# Nanobody mutations against an Acetobacteraceae monooxygenase

The target is antibiotic biosynthesis monooxygenase from Acetobacteraceae bacterium.

Target sequence: MAAKAKVTQTSAQRAHKAENKGKDAPKSLYAVITALPGHEAEVSKLLDGMAKNVRAEKGCVRYEIYTLASDPKVFHVEESYKNDKAFQAHVSQEYGKKFNEAIKPIVKDGAAEVVFLTNQK

Starting nanobody, numbered sequentially along the chain: EVQLVESGGGLVQPGGSLRLSCAASGRFFKIMLMAWFRQAPGQEREFVAGILLARIWFLYADSVRGRFTNSRDNSKNTLYLQMNSLRAEDTAVYYCAASDEAFDLDNPGSVPEQYWGQGTLVTVSS

Modelled complex:
């Protein structure tokens, strides 16, 4: 049996967590999807379809698609959901799973990179 | 019920590379998240990199973004961490962790179901 160890976060991490960890607080993030060369238009089209589905979710506050001004292969998707429950519902959608399978062969690392955000006062 | 076994640690020179593996077995079907954490001597354990399995989303700590890359082998329930451009400050014991809830990077300890491997030592020394 592998040894188990409890994760202990730093004091700064705990303080930051306390400020941002309300289940009623909005869940904000951005996703970075880098199309492999020659696949930019296909990724864009798939994202357009994904956006239609995500924007129809009751809990979706924001779903906006950009590319880097310096590199149109790099897509940024800015997302916000009303609360943690809305985010969990979003993550569970079948169209999201289908989207992820479709981009896997045409994007860097076969996946999106996601960064969670904390709202500033 | 879920067991995680890390491997691939070792001694490497600064600027070098290593690839860590975390093999998962047991009742893995409920797992929503796998992640790598590391702990250097005298430091608290810190998040390094992770994957949200339902969406195959990769997440990275700022200190490793661009140098470390997650990947997975779905057929083997194995998470890999490719570590490039290693630095002395990357020296730590690296732990694989899994959870049955979708991930909050700032609070992995609050997730009700967490599983941990035994750790694998990475030493970056000139």
């Amino acid at each position: 049996m592998a040894a188990k160890a409890k994760v202990t976060q730093t004091s700064a991490q705990r303080a930051h967590k306390a400020e941002n960890k309300g289940k009623d607080a909005p869940k904000s993030l951005y996703a970075v999807i880098t199309a492999l060369p020659g696949h930019e238009a296909e990724v864009s089209k798939l994202l357009d379809g994904m956006a239609k589905n995500v924007r129809a979710e009751k809990g979706c506050v924001r779903y906006e698609i950009y590319t880097l001004a310096s590199d149109p292969k790099v897509f940024h998707v800015e997302e916000s959901y009303k609360n943690d429950k809305a985010f969990q519902a979003h993550v569970s959608q079948e169209y999201g799973k289908k989207f992820n399978e479709a981009i896997k062969p045409i994007v860097k690392d076969g996946a999106a990179e996601v960064v969670f955000l904390t709202n500033q006062k | 019920e879920v067991q995680l076994v890390e491997s691939g640690g070792g001694l490497v020179q600064p600027g070098g590379s290593l690839r860590l593996s975390c093999a998962a077995s047991g009742r893995f079907f409920k797992i929503m998240l796998m992640a790598w954490f590391r702990q250097a001597p005298g430091q608290e354990r810190e998040f390094v990199a992770g994957i949200l399995l339902a969406r195959i989303w990769f997440l990275y700590a700022d200190s490793v973004r661009g140098r470390f890359t997650n990947s997975r082998d779905n057929s083997k329930n194995t998470l890999y961490l490719q570590m490039n451009s290693l630095r002395a400050e990357d020296t730590a014991v690296y732990y694989c962790a899994a959870s049955d809830e979708a991930f909050d990077l700032d609070n992995p300890g609050s997730v009700p179901e967490q599983y941990w491997g035994q750790g694998t030592l990475v030493t970056v020394s000139s």

All structures here are computed, and every effect on binding is a prediction rather than a measurement.

## Arg55Ser and Pro108Leu

Against the starting nanobody, the first incumbent, Arg55Ser in CDR2 with Pro108Leu in CDR3 is predicted to be worse. Neither design can be placed reliably on the target, so contacts offer no explanation. Both mutations are dropped.

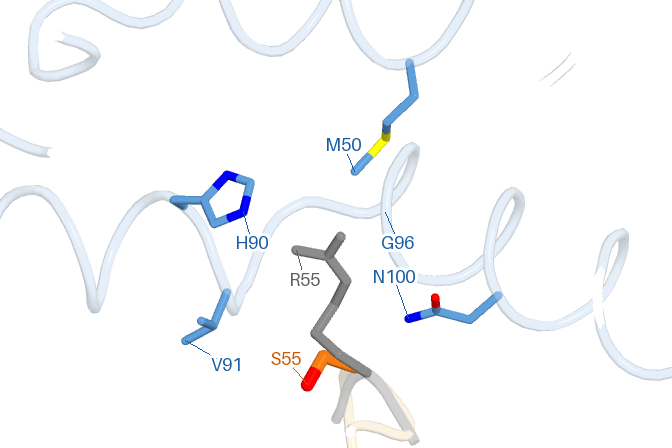
Arg55Ser, with the old side chain gray, the new one orange and target residues, including His90, Val91 and Asn100, blue. In every panel, a dashed line is a polar contact in that particular model; only those that persist from model to model count as bonds in the text.

## Asp104Gly

The Asp104Gly variant is expected to bind more tightly than the incumbent, and replaces it. A credible pose emerges, in which Gly104 of CDR3 only grazes target Lys27. Removing the side chain may help by letting the loop adopt a more suitable shape.

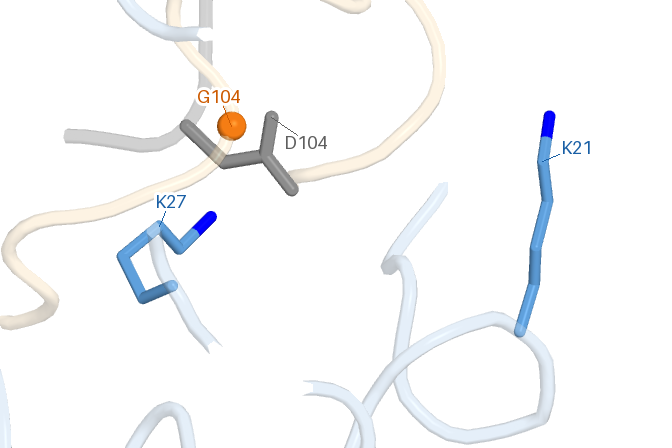
Asp104Gly with target Lys21 and Lys27.

## Glu101Ser and Asp106Phe

Glu101Ser with Asp106Phe is predicted to reduce affinity relative to the incumbent, which stays. Beforehand, CDR3 Glu101 forms a salt bridge with target Lys17, despite the like charge of target Glu19 nearby, and binder Asp106 rests against target Phe116. Afterward, no dependable pose remains. The lost salt bridge may matter, but either mutation could be responsible.

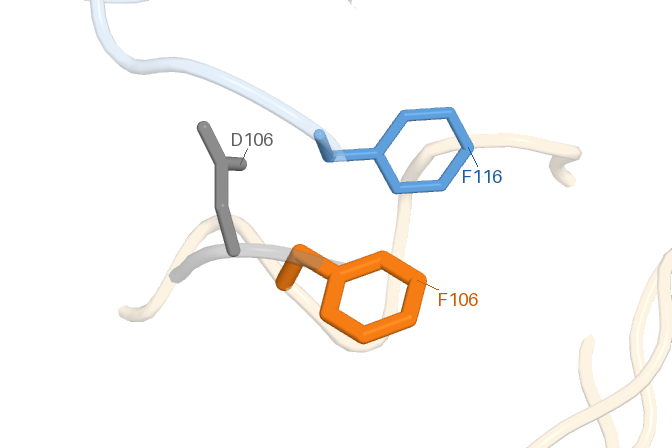
Asp106Phe with target Phe116.

## Phe103Tyr and Ser110Phe

Phe103Tyr with Ser110Phe, both in CDR3, is computed to be about equivalent to the incumbent and is not kept. Binder Phe103 lies against target Lys27 and Asp84. In a shifted pose, Tyr103 meets target Lys27 and Phe116 and hydrogen-bonds to the target backbone at Ser28 and Leu117. Binder Leu105 loses its contact with Phe116, perhaps offsetting these gains. Neither residue at position 110 engages the target steadily.

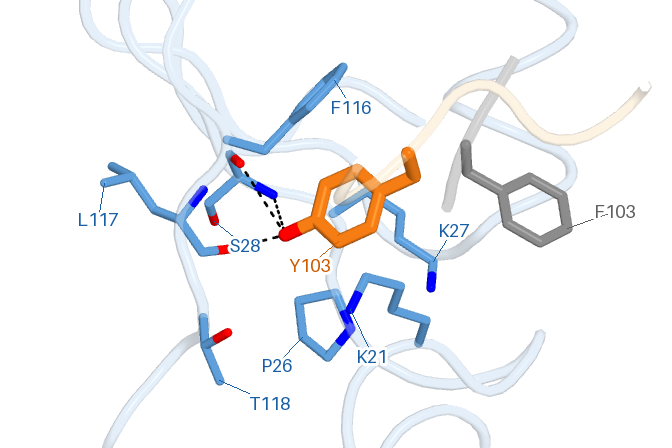
Phe103Tyr with target residues including Lys27, Ser28, Phe116 and Leu117.

## Leu105Glu

The Leu105Glu variant is expected to bind less tightly than the incumbent and is discarded. The CDR3 leucine packs against target Phe116, whereas with glutamate the pose becomes uncertain. A carboxylate is probably a poor substitute where a hydrocarbon side chain covers an aromatic ring.

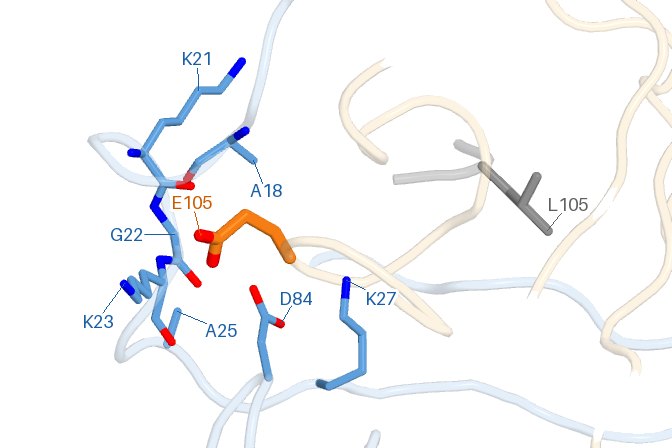
Leu105Glu laid onto the earlier design's pose, with target residues including Lys21, Lys23, Lys27 and Asp84.

## Arg55Trp and Phe58Leu

Arg55Trp with Phe58Leu is predicted to enhance affinity over the incumbent, and both CDR2 mutations are carried forward. Binder Arg55 contacts target His90, Val91, Gly96 and Asn100, with hydrogen bonds to His90 and Asn100. As the pose adjusts, Trp55 keeps that packing, extends it to target Met50 and Lys97, and hydrogen-bonds to the target backbone at Val91 and Gln93.

Binder Leu58, like the phenylalanine, rests on target Ala111 and makes backbone-to-backbone hydrogen bonds with target Ala112 and Val114. The broad indole's fit against the helical surface is thus the likelier source of the gain, though neither mutation is tested alone.

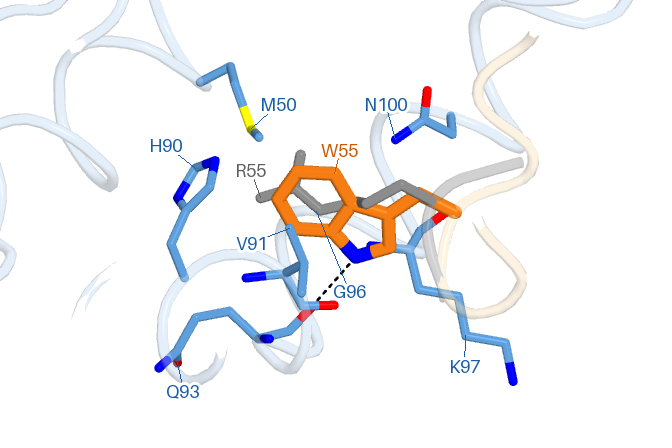
Arg55Trp with target residues including Met50, His90, Val91 and Lys97.

## Leu33Val

With Leu33Val in CDR1, the prediction is about level with the incumbent, which remains. The pose moves, but neither side chain makes lasting contact with the target.

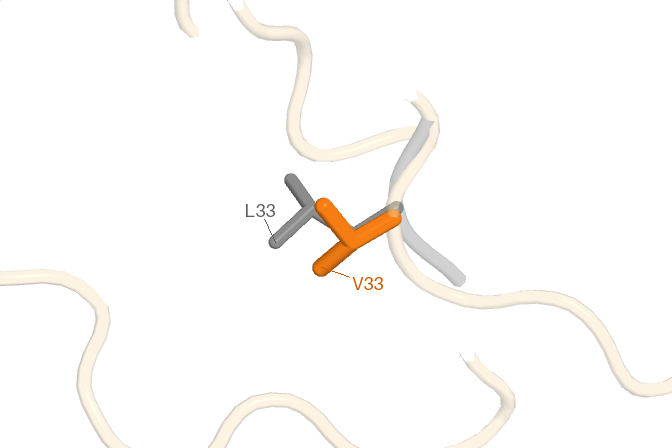
Leu33Val, with the old binder laid onto the new pose and no target residue close enough to draw.

## Leu59Ile

The Leu59Ile variant is expected to bind about as well as the incumbent and is not adopted. Both isomers pack from CDR2 against target Phe116 despite a change in pose, suggesting that this contact tolerates different branching.

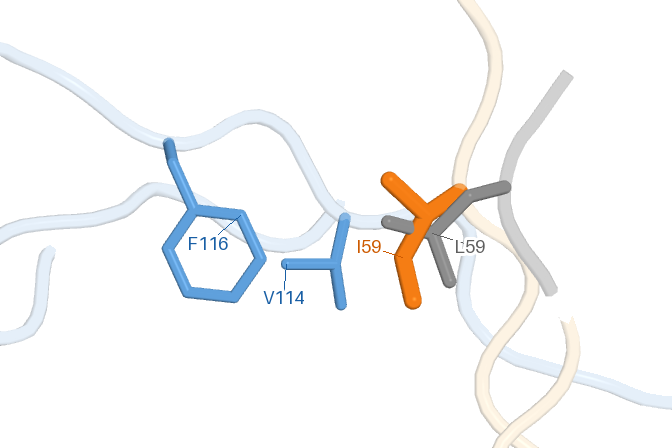
Leu59Ile with target Val114 and Phe116.

## Phe103Tyr

Phe103Tyr alone is predicted to preserve the incumbent's affinity. The pose shifts, and a glancing contact with target Lys27 gives way to equally faint ones with target Lys23, Asp84 and Gln88. The added hydroxyl appears to find no firm partner, and phenylalanine stays.

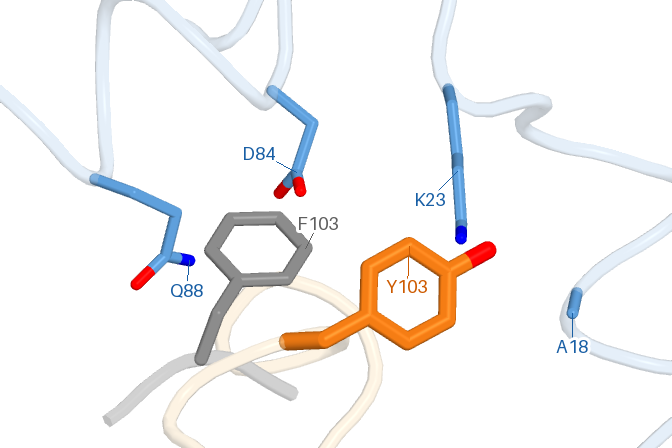
Phe103Tyr with target Ala18, Lys23, Asp84 and Gln88, the old binder laid onto the new pose.

## Ile56Val and Phe103Trp

Ile56Val with Phe103Trp is computed to be roughly equivalent to the incumbent, and neither is retained. Either residue at CDR2 position 56 merely brushes target Ala111 and Ala112. In an altered pose, binder Trp103 packs against target Gly22, Lys27 and Asp84, where phenylalanine only grazes Lys27. The contacts do not explain why this fuller packing brings no net gain.

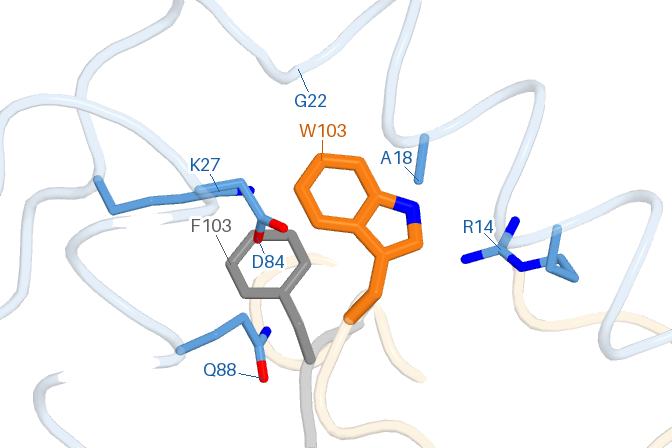
Phe103Trp with target residues including Gly22, Lys27 and Asp84, the old binder laid onto the new pose.

## Ile56Glu

The Ile56Glu variant is expected to bind more tightly than the incumbent and takes its place. Isoleucine hardly reaches target Ala111 and Ala112, while glutamate, with a shift in pose, forms a salt bridge to Lys104 on a target helix. The gain plausibly comes from exchanging an underused hydrophobic group for a complementary charge.

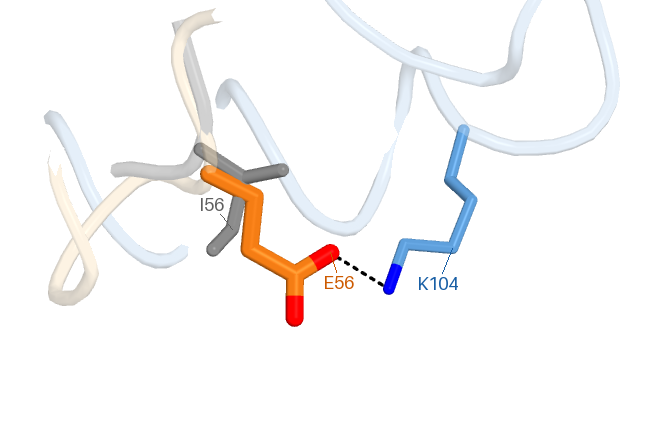
Ile56Glu with target Lys104.

## Leu52Gly and Leu105Lys

Leu52Gly with Leu105Lys is predicted to reduce affinity sharply relative to the incumbent, and both are rejected. In CDR2, glycine gives up the packing of Leu52 against target Val91. In CDR3, lysine trades the leucine's contact with target Phe116 for marginal ones with target Lys27, Asp84 and Gln88.

The changed pose gives binder Gly104 a backbone hydrogen bond to target Lys27, but separates binder Trp55 from target Asn100 and binder Asp106 from target Phe116. Lost nonpolar packing is a likely cause, although the cost cannot be divided between the mutations.

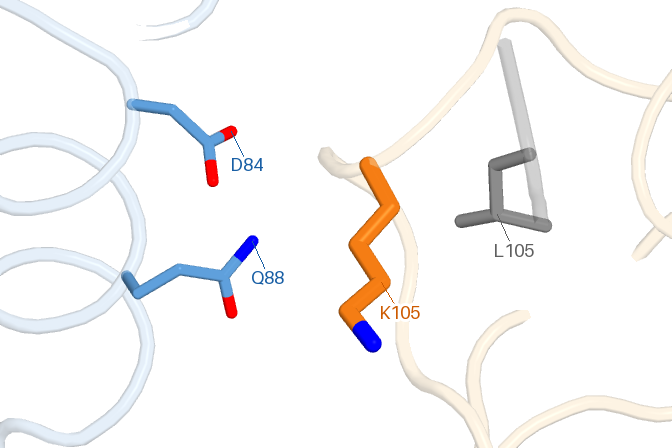
Leu105Lys with target Asp84 and Gln88, the old binder laid onto the new pose.

## Ala102Asn

Set against the incumbent, Ala102Asn is predicted to be better and is carried forward. The CDR3 alanine touches target Phe87, whereas asparagine hydrogen-bonds to neighboring Gln88, a pairing of amides that may explain the gain.

The pose also resettles. Binder Leu52 moves from target Val91 to Phe116, binder Phe103 meets target Glu19, and binder Leu105 is left without a steady partner.

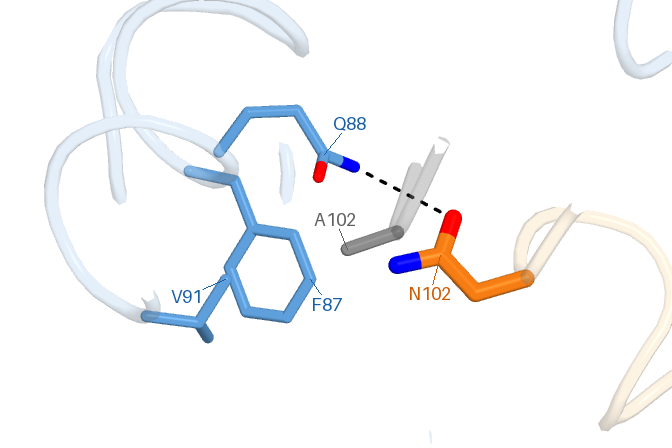
Ala102Asn with target Phe87, Gln88 and Val91.

## Leu59Tyr and Asp106Ser

The variant carrying Leu59Tyr and Asp106Ser is expected to bind less tightly than the incumbent and is dropped. Binder Tyr59 keeps the leucine's contacts with target Val114 and Phe116, while Ser106 exchanges packing on Phe116 for a hydrogen bond to target Asp84.

As the pose moves, binder Pro108 reaches target Phe116, but binder Leu52 leaves it and binder Arg65 no longer packs against target Glu113. These losses along the target strand may outweigh the gains, and either mutation could cause them.

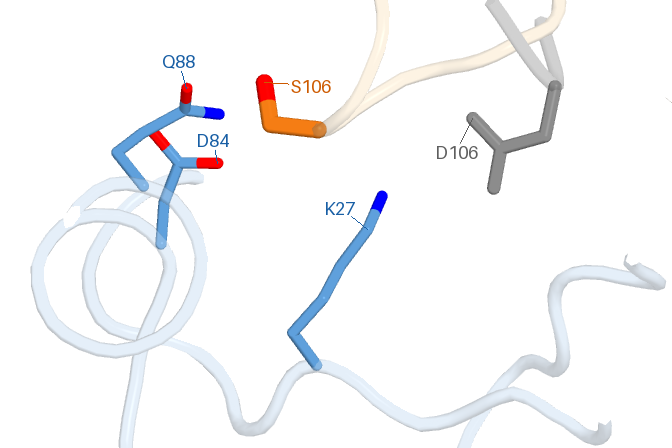
Asp106Ser with target Lys27, Asp84 and Gln88, the old binder laid onto the new pose.

## Leu105Glu and Val111Glu

Leu105Glu with Val111Glu is predicted to preserve the affinity of the incumbent, which stays. Neither original CDR3 residue has a steady contact; Glu105 now skims target Lys23, and Glu111 target Gln9 and Lys17. The shifted pose brings binder Phe37 and Trp116 onto target Thr10 and Val7, respectively. This perhaps compensates for parting binder Phe103 from target Glu19 and binder Asp106 from target Phe116.

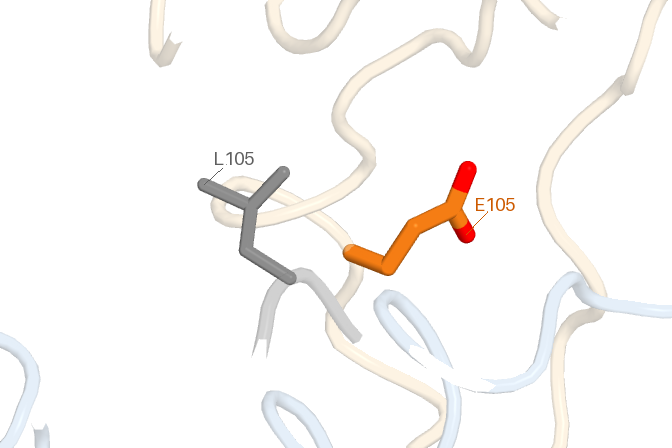
Leu105Glu in the double variant, with the old binder laid onto the new pose and no target residue close enough to draw.

## Leu105Glu alone

On this incumbent, Leu105Glu is computed to be about neutral and is not kept. In a shifted pose, the glutamate just reaches target Lys27 and binder Trp57 gains target Leu29, while binder Phe103 and Asp106 again lose their partners. The contrast with this mutation's earlier penalty suggests that the leucine matters chiefly when it covers target Phe116.

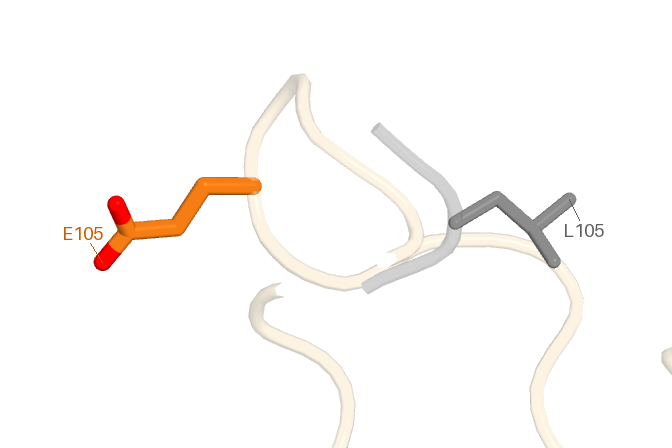
Leu105Glu, with the old binder laid onto the new pose and no target residue within drawing distance.

## Asp106Glu and Asn107Ile

The variant with Asp106Glu and Asn107Ile is expected to bind about as well as the incumbent and is not adopted. Binder Glu106 retains packing on target Phe116 and adds a salt bridge to target Lys27. Position 107, previously unengaged, brushes target His16 and Lys17. With the pose altered, binder Trp57 gains target Leu29 and binder Phe103 loses target Glu19. A new salt bridge thus need not improve the prediction.

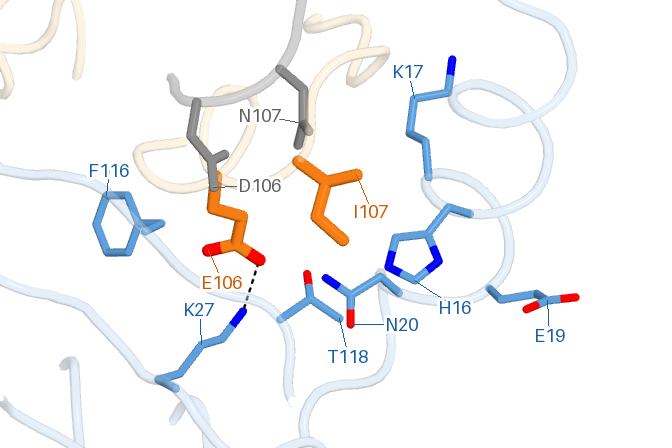
Asp106Glu and Asn107Ile with target residues including His16, Lys17, Lys27 and Phe116.

## Leu105Glu and Asp106Glu

Leu105Glu with Asp106Glu is predicted to leave the incumbent's affinity about unchanged, and neither is kept. Unlike the unengaged leucine, Glu105 packs against target Gly22 and Lys23 and hydrogen-bonds to the latter's backbone, but approaches the like charge of target Asp84. Binder residue 106 leaves target Phe116 and only grazes target Lys27.

In the new pose, binder Phe103 moves from target Glu19 to Phe116, and binder Trp57 meets target Leu29. Gains and losses appear to cancel.

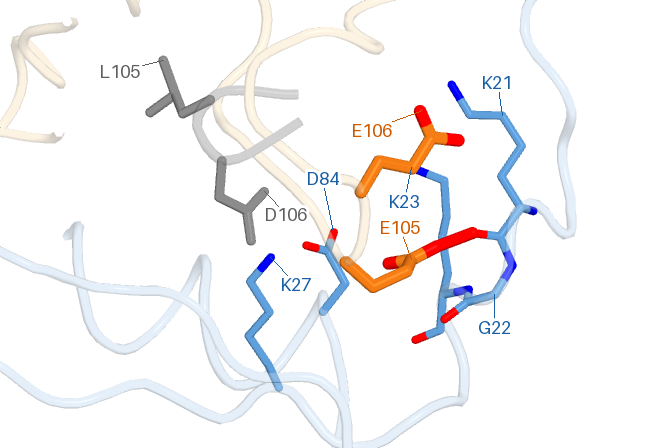
Leu105Glu and Asp106Glu with target residues including Gly22, Lys23, Lys27 and Asp84, the old binder laid onto the new pose.

## The resulting design

The best design carries Arg55Trp, Ile56Glu, Phe58Leu, Ala102Asn and Asp104Gly. It is predicted to be far better than the starting nanobody, with moderate confidence in the modeled interface.

Final sequence: EVQLVESGGGLVQPGGSLRLSCAASGRFFKIMLMAWFRQAPGQEREFVAGILLAWEWLLYADSVRGRFTNSRDNSKNTLYLQMNSLRAEDTAVYYCAASDENFGLDNPGSVPEQYWGQGTLVTVSS

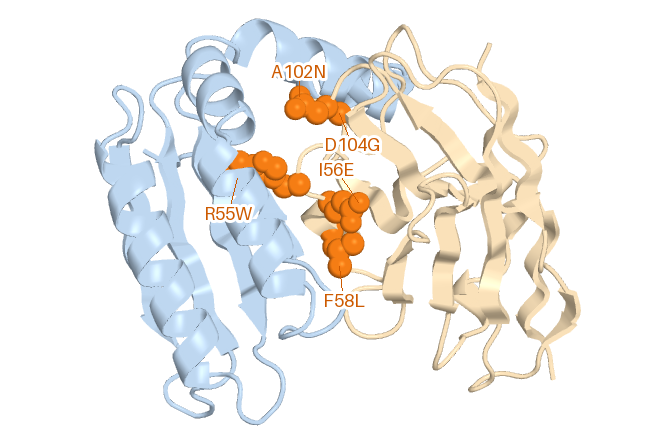
The final complex, with the target pale blue, the binder pale orange and side chains that differ from the start as orange spheres.

## What the predictions favor

The predictions favor an interface carried mainly by CDR2. Facing the target helices, they favor a broad aromatic at binder position 55 and an acid at 56 to pair with target Lys104. Along the target strand, binder Leu58 supplies backbone hydrogen bonds, and aliphatic side chains at 52 and 59 cover target Phe116. Binder Trp57 spans target Phe87, Val91 and Val114, while framework Tyr60 and Arg65 meet target Glu113, the arginine through a salt bridge; these three binder positions are untested by mutation.

In CDR3, the models favor asparagine at 102 and glycine at 104, and tolerate different aromatics at 103. They argue against charging position 105 while it covers target Phe116. Less certainly, since the evidence comes from paired mutations, they also discourage removing the side chain at 52, losing the acid at 101 or 106, and placing tyrosine at 59.